# Side-chain swaps in an antibody Fv against amylopullulanase

The target was amylopullulanase from Pelotomaculum, possibly a single domain of it: MSLTWTAVTGATSYNVKRANTAGGSYTTLATIVTETNYSDTIITNGTTYYYVVTAVNANGESGNSNEVSVTPQEPQPGSPTVYRLQQTMLK

The starting Fv, numbered sequentially along each chain, was: VH: QVQLQESGPGLVAPSQSLSITCTVSGFSLTSVAVNWVRQPPGKGLEWLGMILKNGATIYNSALKSRLSISKDNSKSQVFLKMNSLHTDDTARYYCARGKSRSLDYWGQGTTVTVSS VL: DIVLTQSPASLSASVGETVTITCRASGNIYNNLAWYQQKQGKSPQLLVYYANNLADGVPSRFSGSGSGTQYSLKINSLQPDDFGSYYCQHFFKRLTFGGGTKLEIK

Predicted starting complex, target first:
Amino acid sequence: MSLTWTAVTGATSYNVKRANTAGGSYTTLATIVTETNYSDTIITNGTTYYYVVTAVNANGESGNSNEVSVTPQEPQPGSPTVYRLQQTMLK
Amino acid sequence: QVQLQESGPGLVAPSQSLSITCTVSGFSLTSVAVNWVRQPPGKGLEWLGMILKNGATIYNSALKSRLSISKDNSKSQVFLKMNSLHTDDTARYYCARGKSRSLDYWGQGTTVTVSS
Amino acid sequence: DIVLTQSPASLSASVGETVTITCRASGNIYNNLAWYQQKQGKSPQLLVYYANNLADGVPSRFSGSGSGTQYSLKINSLQPDDFGSYYCQHFFKRLTFGGGTKLEIK
Repeated sequence: MSLTWTAVTGATSYNVKRANTAGGSYTTLATIVTETNYSDTIITNGTTYYYVVTAVNANGESGNSNEVSVTPQEPQPGSPTVYRLQQTMLK
Repeated sequence: QVQLQESGPGLVAPSQSLSITCTVSGFSLTSVAVNWVRQPPGKGLEWLGMILKNGATIYNSALKSRLSISKDNSKSQVFLKMNSLHTDDTARYYCARGKSRSLDYWGQGTTVTVSS
Repeated sequence: DIVLTQSPASLSASVGETVTITCRASGNIYNNLAWYQQKQGKSPQLLVYYANNLADGVPSRFSGSGSGTQYSLKINSLQPDDFGSYYCQHFFKRLTFGGGTKLEIK
């Protein structure tokens, strides 16, 4: 399962976060993500996951992006799922 | 094609400083992070630190007081400096490109021997 | 910091066998795990990223698996070119390597 987002001008890296509840308590899956994509391979088919991303620069970490909800299905060979997050504002 | 190549002093005396240059091609230092890794003879890999696309650095916490990583984006060069060398710093030193939270391209490494 | 423990430290196997190498993390690393192959006298080469994605050009007889704190690299039908050392790697805030596993011909 892959996430993508539009690069934020001035960002040096991103943090990727996941929750099991909409708007809920996010767990940080990765920090210092230097690309605008991330692969989350810790998924259970039929479980809904909620993702946000934040942008980071020398001044700190932004607020959350939009939240994306994902309910993975049984994977088929060669058919990866890609989800898109919208850009968040840097402080 | 992506390439990284290390160039270092070979032999250095204890208590002196080590300086190694990583010259890259096929990608821009403004778009990716570059990492430094060393390997003592017959031993495993040890990460030293990285420099992010904006020039910010992150170091191995055990070595932070002796390390400095910098770069010159226009020359496509990344620099490693290590102070106060010990014989235990004898190793093959690599630079490697960061991608997908891993190191996808490595230089061939340069051997540094710390000896009197 | 997260510590990665590889097992076994060394392994002998014959061409055509299937082997499994394990990497255990001291805390949850959320599949942020890579595997590398290093042949004698050569630089490491990336095999697997995000625990189970093969890097470009890596033969399909290699596969990565695991979650949480326990991860594995499986090599089906060993070829002569597969002998060497294998390292796992984690990256969250800092990057760390496992101690390595040496795979030798029997």

Every structure and binding outcome here was predicted by computation, and none was measured.

1. VH S100T with VL Y50T was predicted to hold the target more weakly than the starting Fv, which remained the incumbent, or best design so far. VH T100 kept a backbone hydrogen bond to target E35 and added packing there. VL T50, however, lost the tyrosine's packing against target Y38 and S39 and its backbone bond to T41, while VH R101 lost its bonds to the target backbone.

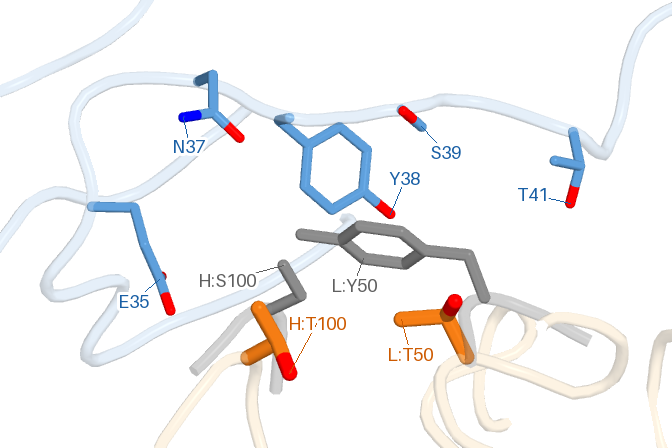
VL Y50T and VH S100T by target E35, Y38, S39 and T41, with old side chains gray, new ones orange and target residues blue. These views use one predicted model apiece and draw its polar contacts as dashes; the discussion ignores those that don't recur across predictions.

2. The VH K53S and VL Y50V mutant, set against the incumbent, bound more weakly in the model. VH S53 only grazed target T12, VL V50 only grazed target S39, and VH R101 again lost its backbone bonds. The repeated pattern suggested that a small branched side chain could not replace the ring at VL 50, although neither mutant isolated that swap.

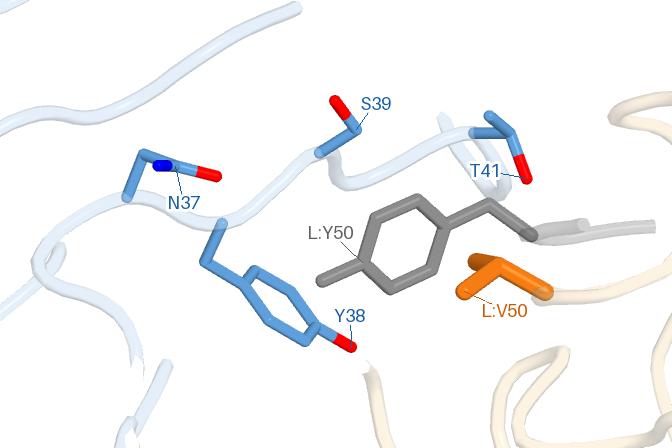
VL Y50V beside target N37, Y38, S39 and T41.

3. Swapping in VL N32F and VL F91L severely compromised predicted affinity. VL N32 had hydrogen-bonded to target Y38 and the backbone of L29, which phenylalanine's side chain cannot do, and VL F91 had rested against target I32. The mutant could not be placed reliably, so its contacts were unknown.

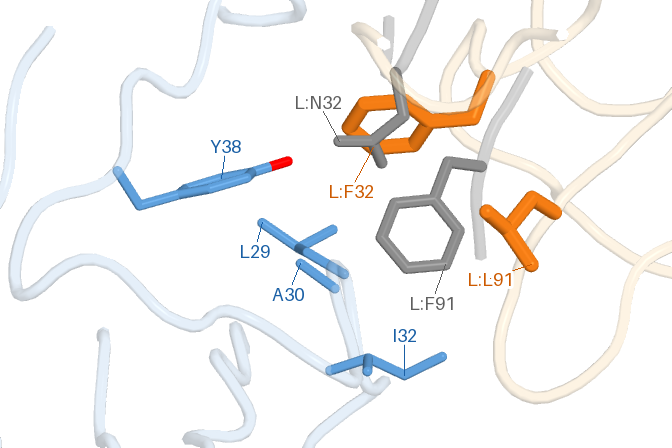
VL N32F and VL F91L with target L29, A30, I32 and Y38.

4. Introduced together, VH R101S and VL K93M were a large setback for predicted binding. VH R101 had lain against target A30 and Y38 and bonded to the backbone of T31 and I32, whereas VL K93 had hardly reached the target. Serine may have been too short to make those bonds, but the model gave no trustworthy arrangement in which to check.

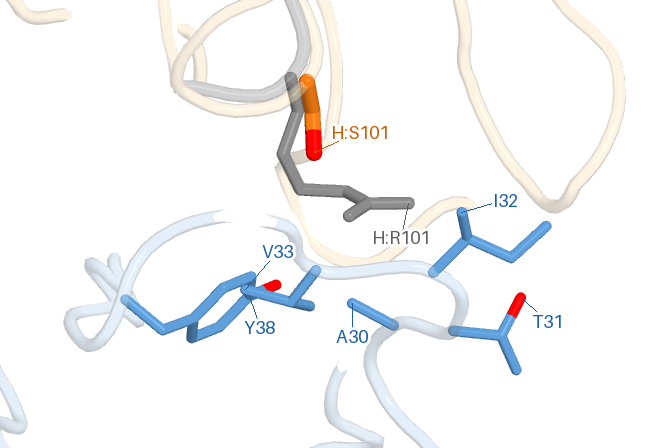
VH R101S, laid onto the incumbent's pose, near target A30 to V33 and Y38.

5. With VH S100R and VL N32R, the target was expected to be held more weakly. VH R100 lost the backbone bond to target E35. VL R32 bonded to the backbone of target S39 in place of the asparagine's partners, L29 and Y38, and both VH R101 and VL Y50 stopped packing against target Y38. The long arginines may have crowded the site.

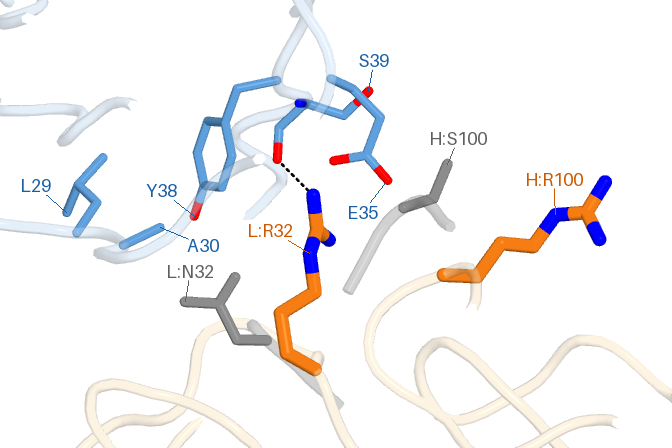
VL N32R and VH S100R among target L29, A30, E35, Y38 and S39.

6. The VH R101Q and VL K93S mutant was computed to bind tighter than the incumbent and replaced it. VH Q101 kept only the bond to the backbone of target T31, VL S93 stayed at the fringe, and VL F92 lost its packing against target L29. These contacts did not explain the gain, but arginine was evidently dispensable at VH 101.

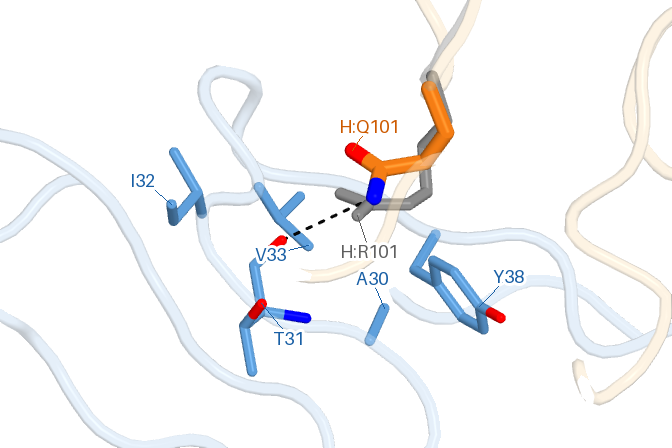
VH R101Q facing target A30 to V33 and Y38.

7. The swaps VH N54D and VL N32Y sharply reduced predicted affinity. VH N54 had leaned on target T12, and VL N32 had bonded to target L29 and Y38. No dependable complex emerged, as with the earlier phenylalanine, hinting that a ring fitted poorly at VL 32. The new charge at VH 54 could also have contributed.

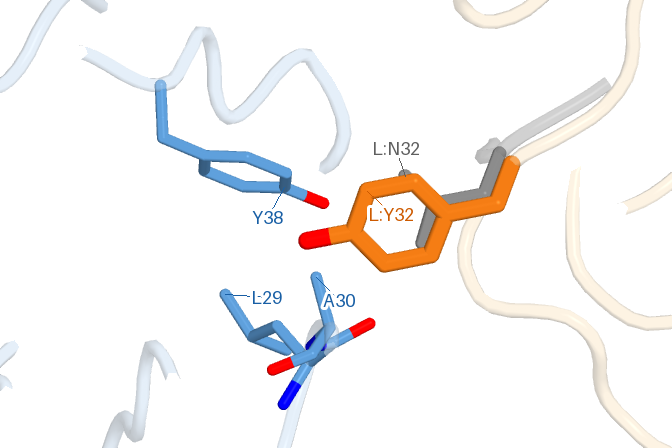
VL N32Y, laid onto the incumbent's pose, by target L29, A30 and Y38.

8. In this binder, VL I29V with VL L33F was an improvement for predicted binding, and both were carried forward. Neither position made lasting contact with the target before or after. Nearby, the backbone bond to target T31 passed from VL F92 to VL S93, and F92 stopped packing against target T28 and T31. The swaps flanked the contact residues VL 30 to 32 and may have adjusted how that loop sat.

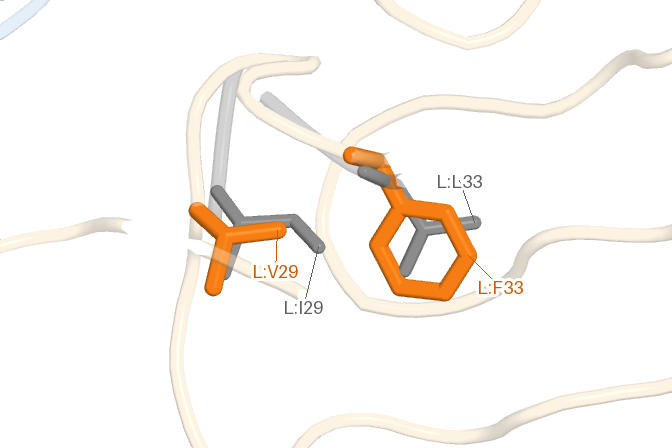
VL I29V and VL L33F, with no target residue close enough to draw.

9. With VL N32S and VL S93T, the model predicted a weaker hold on the target. VL T93 preserved the backbone bond to target T31, but VL S32 lost the bonds to target L29 and Y38. VL N31 picked up bonds to target Y38 and S39, apparently without making up the difference. Serine was probably too short to stand in for asparagine.

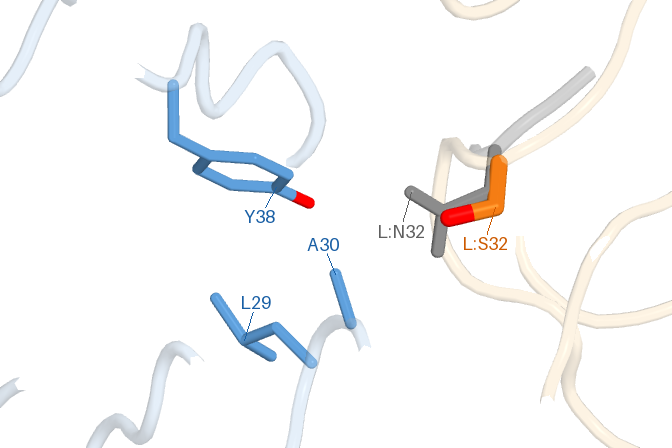
VL N32S next to target L29, A30 and Y38.

10. The VH S100N and VL N53S mutant and the incumbent were predicted to bind about equally, so the incumbent stayed. VH N100 kept the bond to target E35, as a main-chain interaction often can when the side chain changes. VL S53 gave up faint contact with target S39 and T41, and VL N52 came away from target T41, at little apparent net cost.

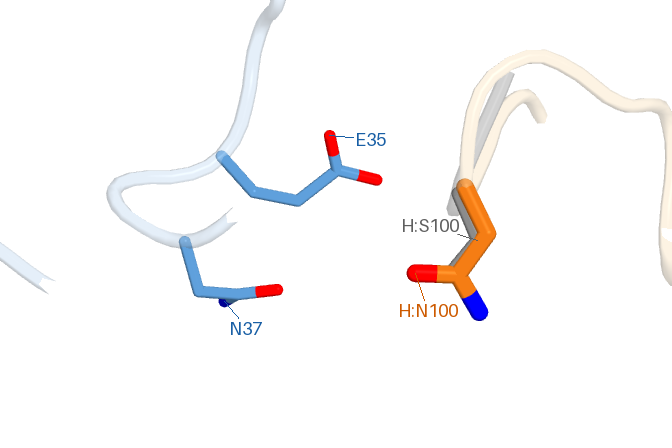
VH S100N alongside target E35 and N37.

11. Together, VL Y30R and VL N31K greatly compromised computed affinity. VL Y30 had spread across target T27, L29 and I42. Arginine kept only the L29 packing, though it bonded to the backbone of target T28. VL K31 still engaged target T41 and I42, but VL Y50 and VL N52 lost their holds on T41. Losing the broad aromatic face plausibly mattered.

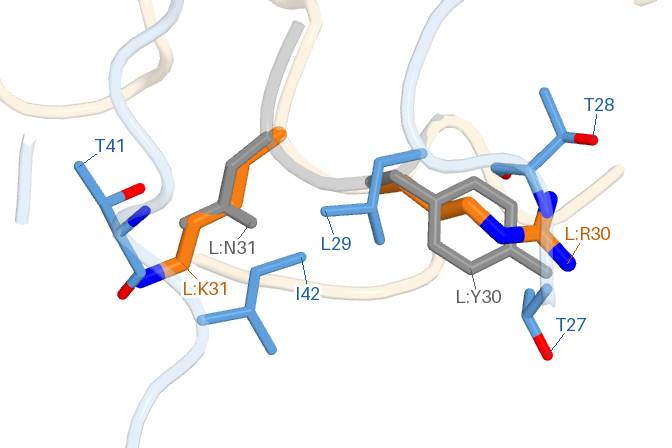
VL Y30R and VL N31K with target T27, T28, L29, T41 and I42.

12. Added to the incumbent, VL N53T and VL R94G improved modelled binding and were kept. VL T53 merely brushed target T41, and VL 94 had no stable contact as either residue. Its neighbour VL S93, however, gained a side-chain hydrogen bond to target T31. Glycine may have let the loop turn that serine toward its partner, though the swaps were not tested separately.

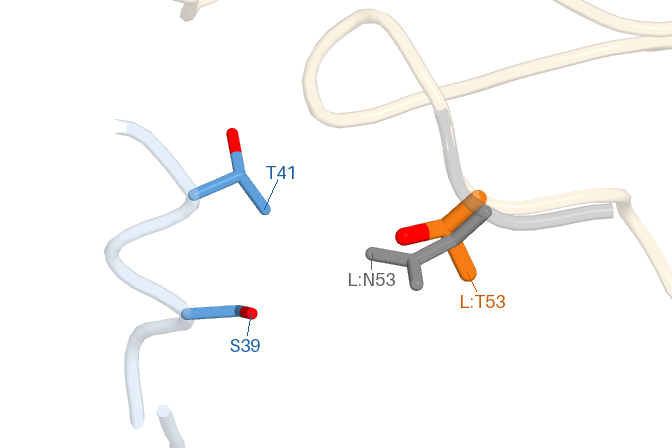
VL N53T near target S39 and T41.

13. An Fv carrying VL F91E and VL S93T was expected to hold the target more weakly. VL E91 scarcely reached target I32, a hydrophobic side chain better matched by phenylalanine than by a carboxylate. VL T93 lost the serine's bonds to target T31, although VL F92 regained its backbone bond there. Either swap could have been responsible.

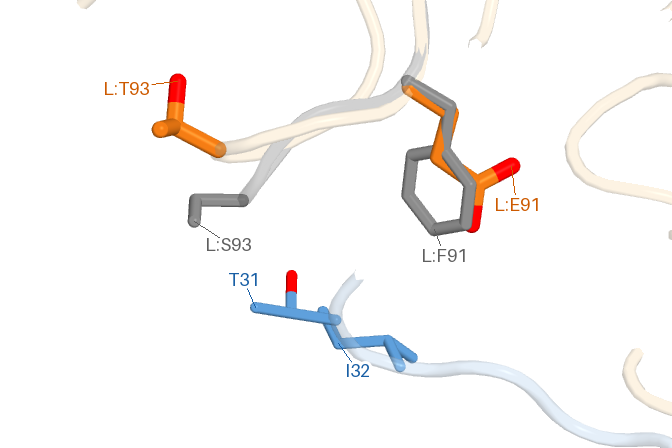
VL S93T and VL F91E beside target T31 and I32.

14. Compared with the incumbent, the VH K53G and VH Q101K mutant was a weaker predicted binder. VH G53 gave up only glancing contact with target A11 and T34, and VH K101 bonded to the backbone of target I32 as well as T31. Yet VL S93 again ceded target T31 to VL F92, so a local gain may have been outweighed on the other chain.

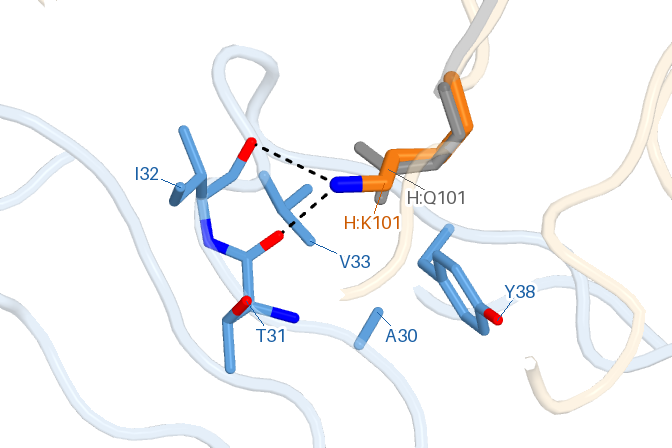
VH Q101K by target A30 to V33 and Y38.

15. The pair VH A33G and VL Y30N cut predicted affinity steeply. VH A33 had only skimmed target T34. VL N30 bonded to the backbone of target T28 and L29 and still lay against L29, but lost T27 and I42. As with arginine at this position, new hydrogen bonds seemed a poor trade for tyrosine's packing.

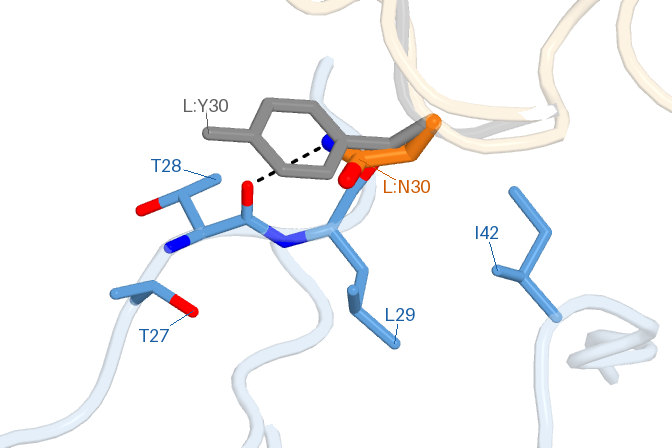
VL Y30N with target T27, T28, L29 and I42.

16. Placed in the incumbent, VL N31Y and VL N52H were a setback for predicted binding. VL Y31 traded the bond to target T41 for one to the backbone of I42 and added packing against D40, while VL H52 bonded to target T41 and met I42. Meanwhile VL Y30 lost target I42, and VL S93 lost its side-chain bond to target T31. The larger residues may have displaced more useful contacts.

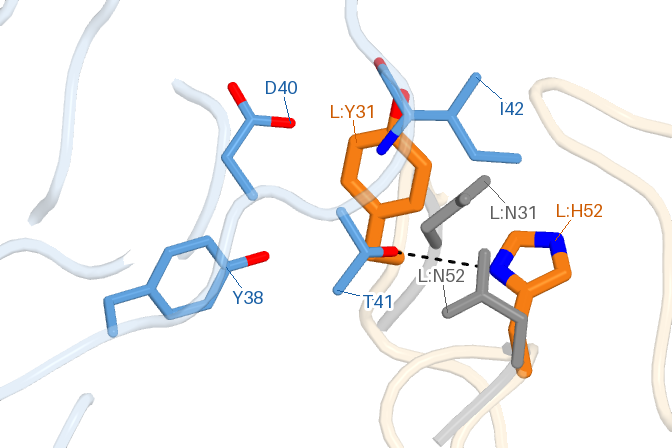
VL N31Y and VL N52H among target Y38, D40, T41 and I42.

17. With VH S31T and VH I58V, the target was predicted to be held about as tightly, and the incumbent was retained. VH 31 stayed out of contact, and VH V58 packed against target I32 as isoleucine had, suggesting that a slightly smaller hydrophobic residue sufficed.

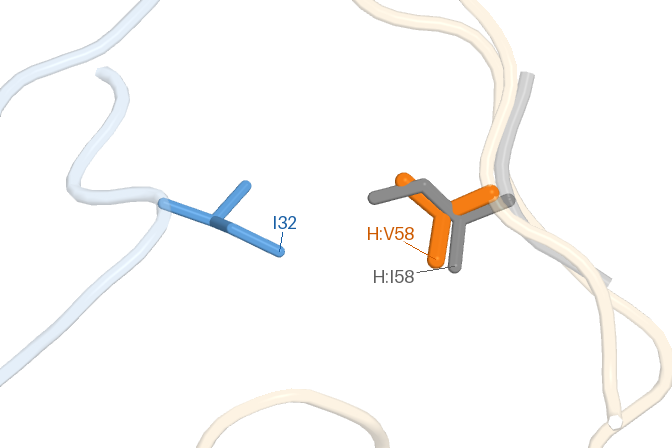
VH I58V next to target I32.

The best design was mutant 12, which carried VH R101Q and VL I29V, L33F, N53T, K93S and R94G. It was predicted to bind far better than the starting Fv, with a confidently modelled interface. Its sequence was: VH: QVQLQESGPGLVAPSQSLSITCTVSGFSLTSVAVNWVRQPPGKGLEWLGMILKNGATIYNSALKSRLSISKDNSKSQVFLKMNSLHTDDTARYYCARGKSQSLDYWGQGTTVTVSS VL: DIVLTQSPASLSASVGETVTITCRASGNVYNNFAWYQQKQGKSPQLLVYYANTLADGVPSRFSGSGSGTQYSLKINSLQPDDFGSYYCQHFFSGLTFGGGTKLEIK

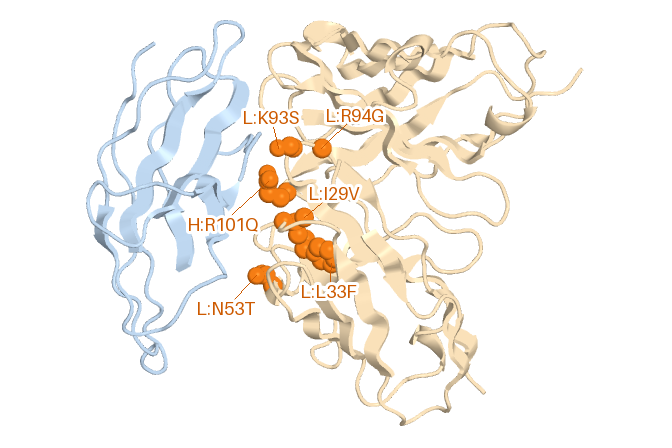
The whole final complex, with the target pale blue, the binder pale orange and side chains that differ from the start as orange spheres.

The predictions favored an interface carried largely by VL, with tyrosine at VL 30 over target T27, L29 and I42, tyrosine at VL 50 against target Y38 and S39, and asparagine at VL 32 bonding to target L29 and Y38. They also favored hydrophobic side chains around target I32 (VL F91, VH M50, and isoleucine or valine at VH 58) and compact asparagines at VL 31 and 52 beside target T41. Target T31 was best served by the neutral polar residues VH Q101 and VL S93, while serine or asparagine at VH 100 preserved the backbone bond to target E35.

The predictions disfavored mutants that removed either tyrosine, enlarged or shortened VL 32, or put a charge at VL 91. Extra hydrogen bonds did not ensure a gain, whereas swaps flanking the contact residues twice accompanied one. Because swaps always came in pairs, each single-position preference remained an inference.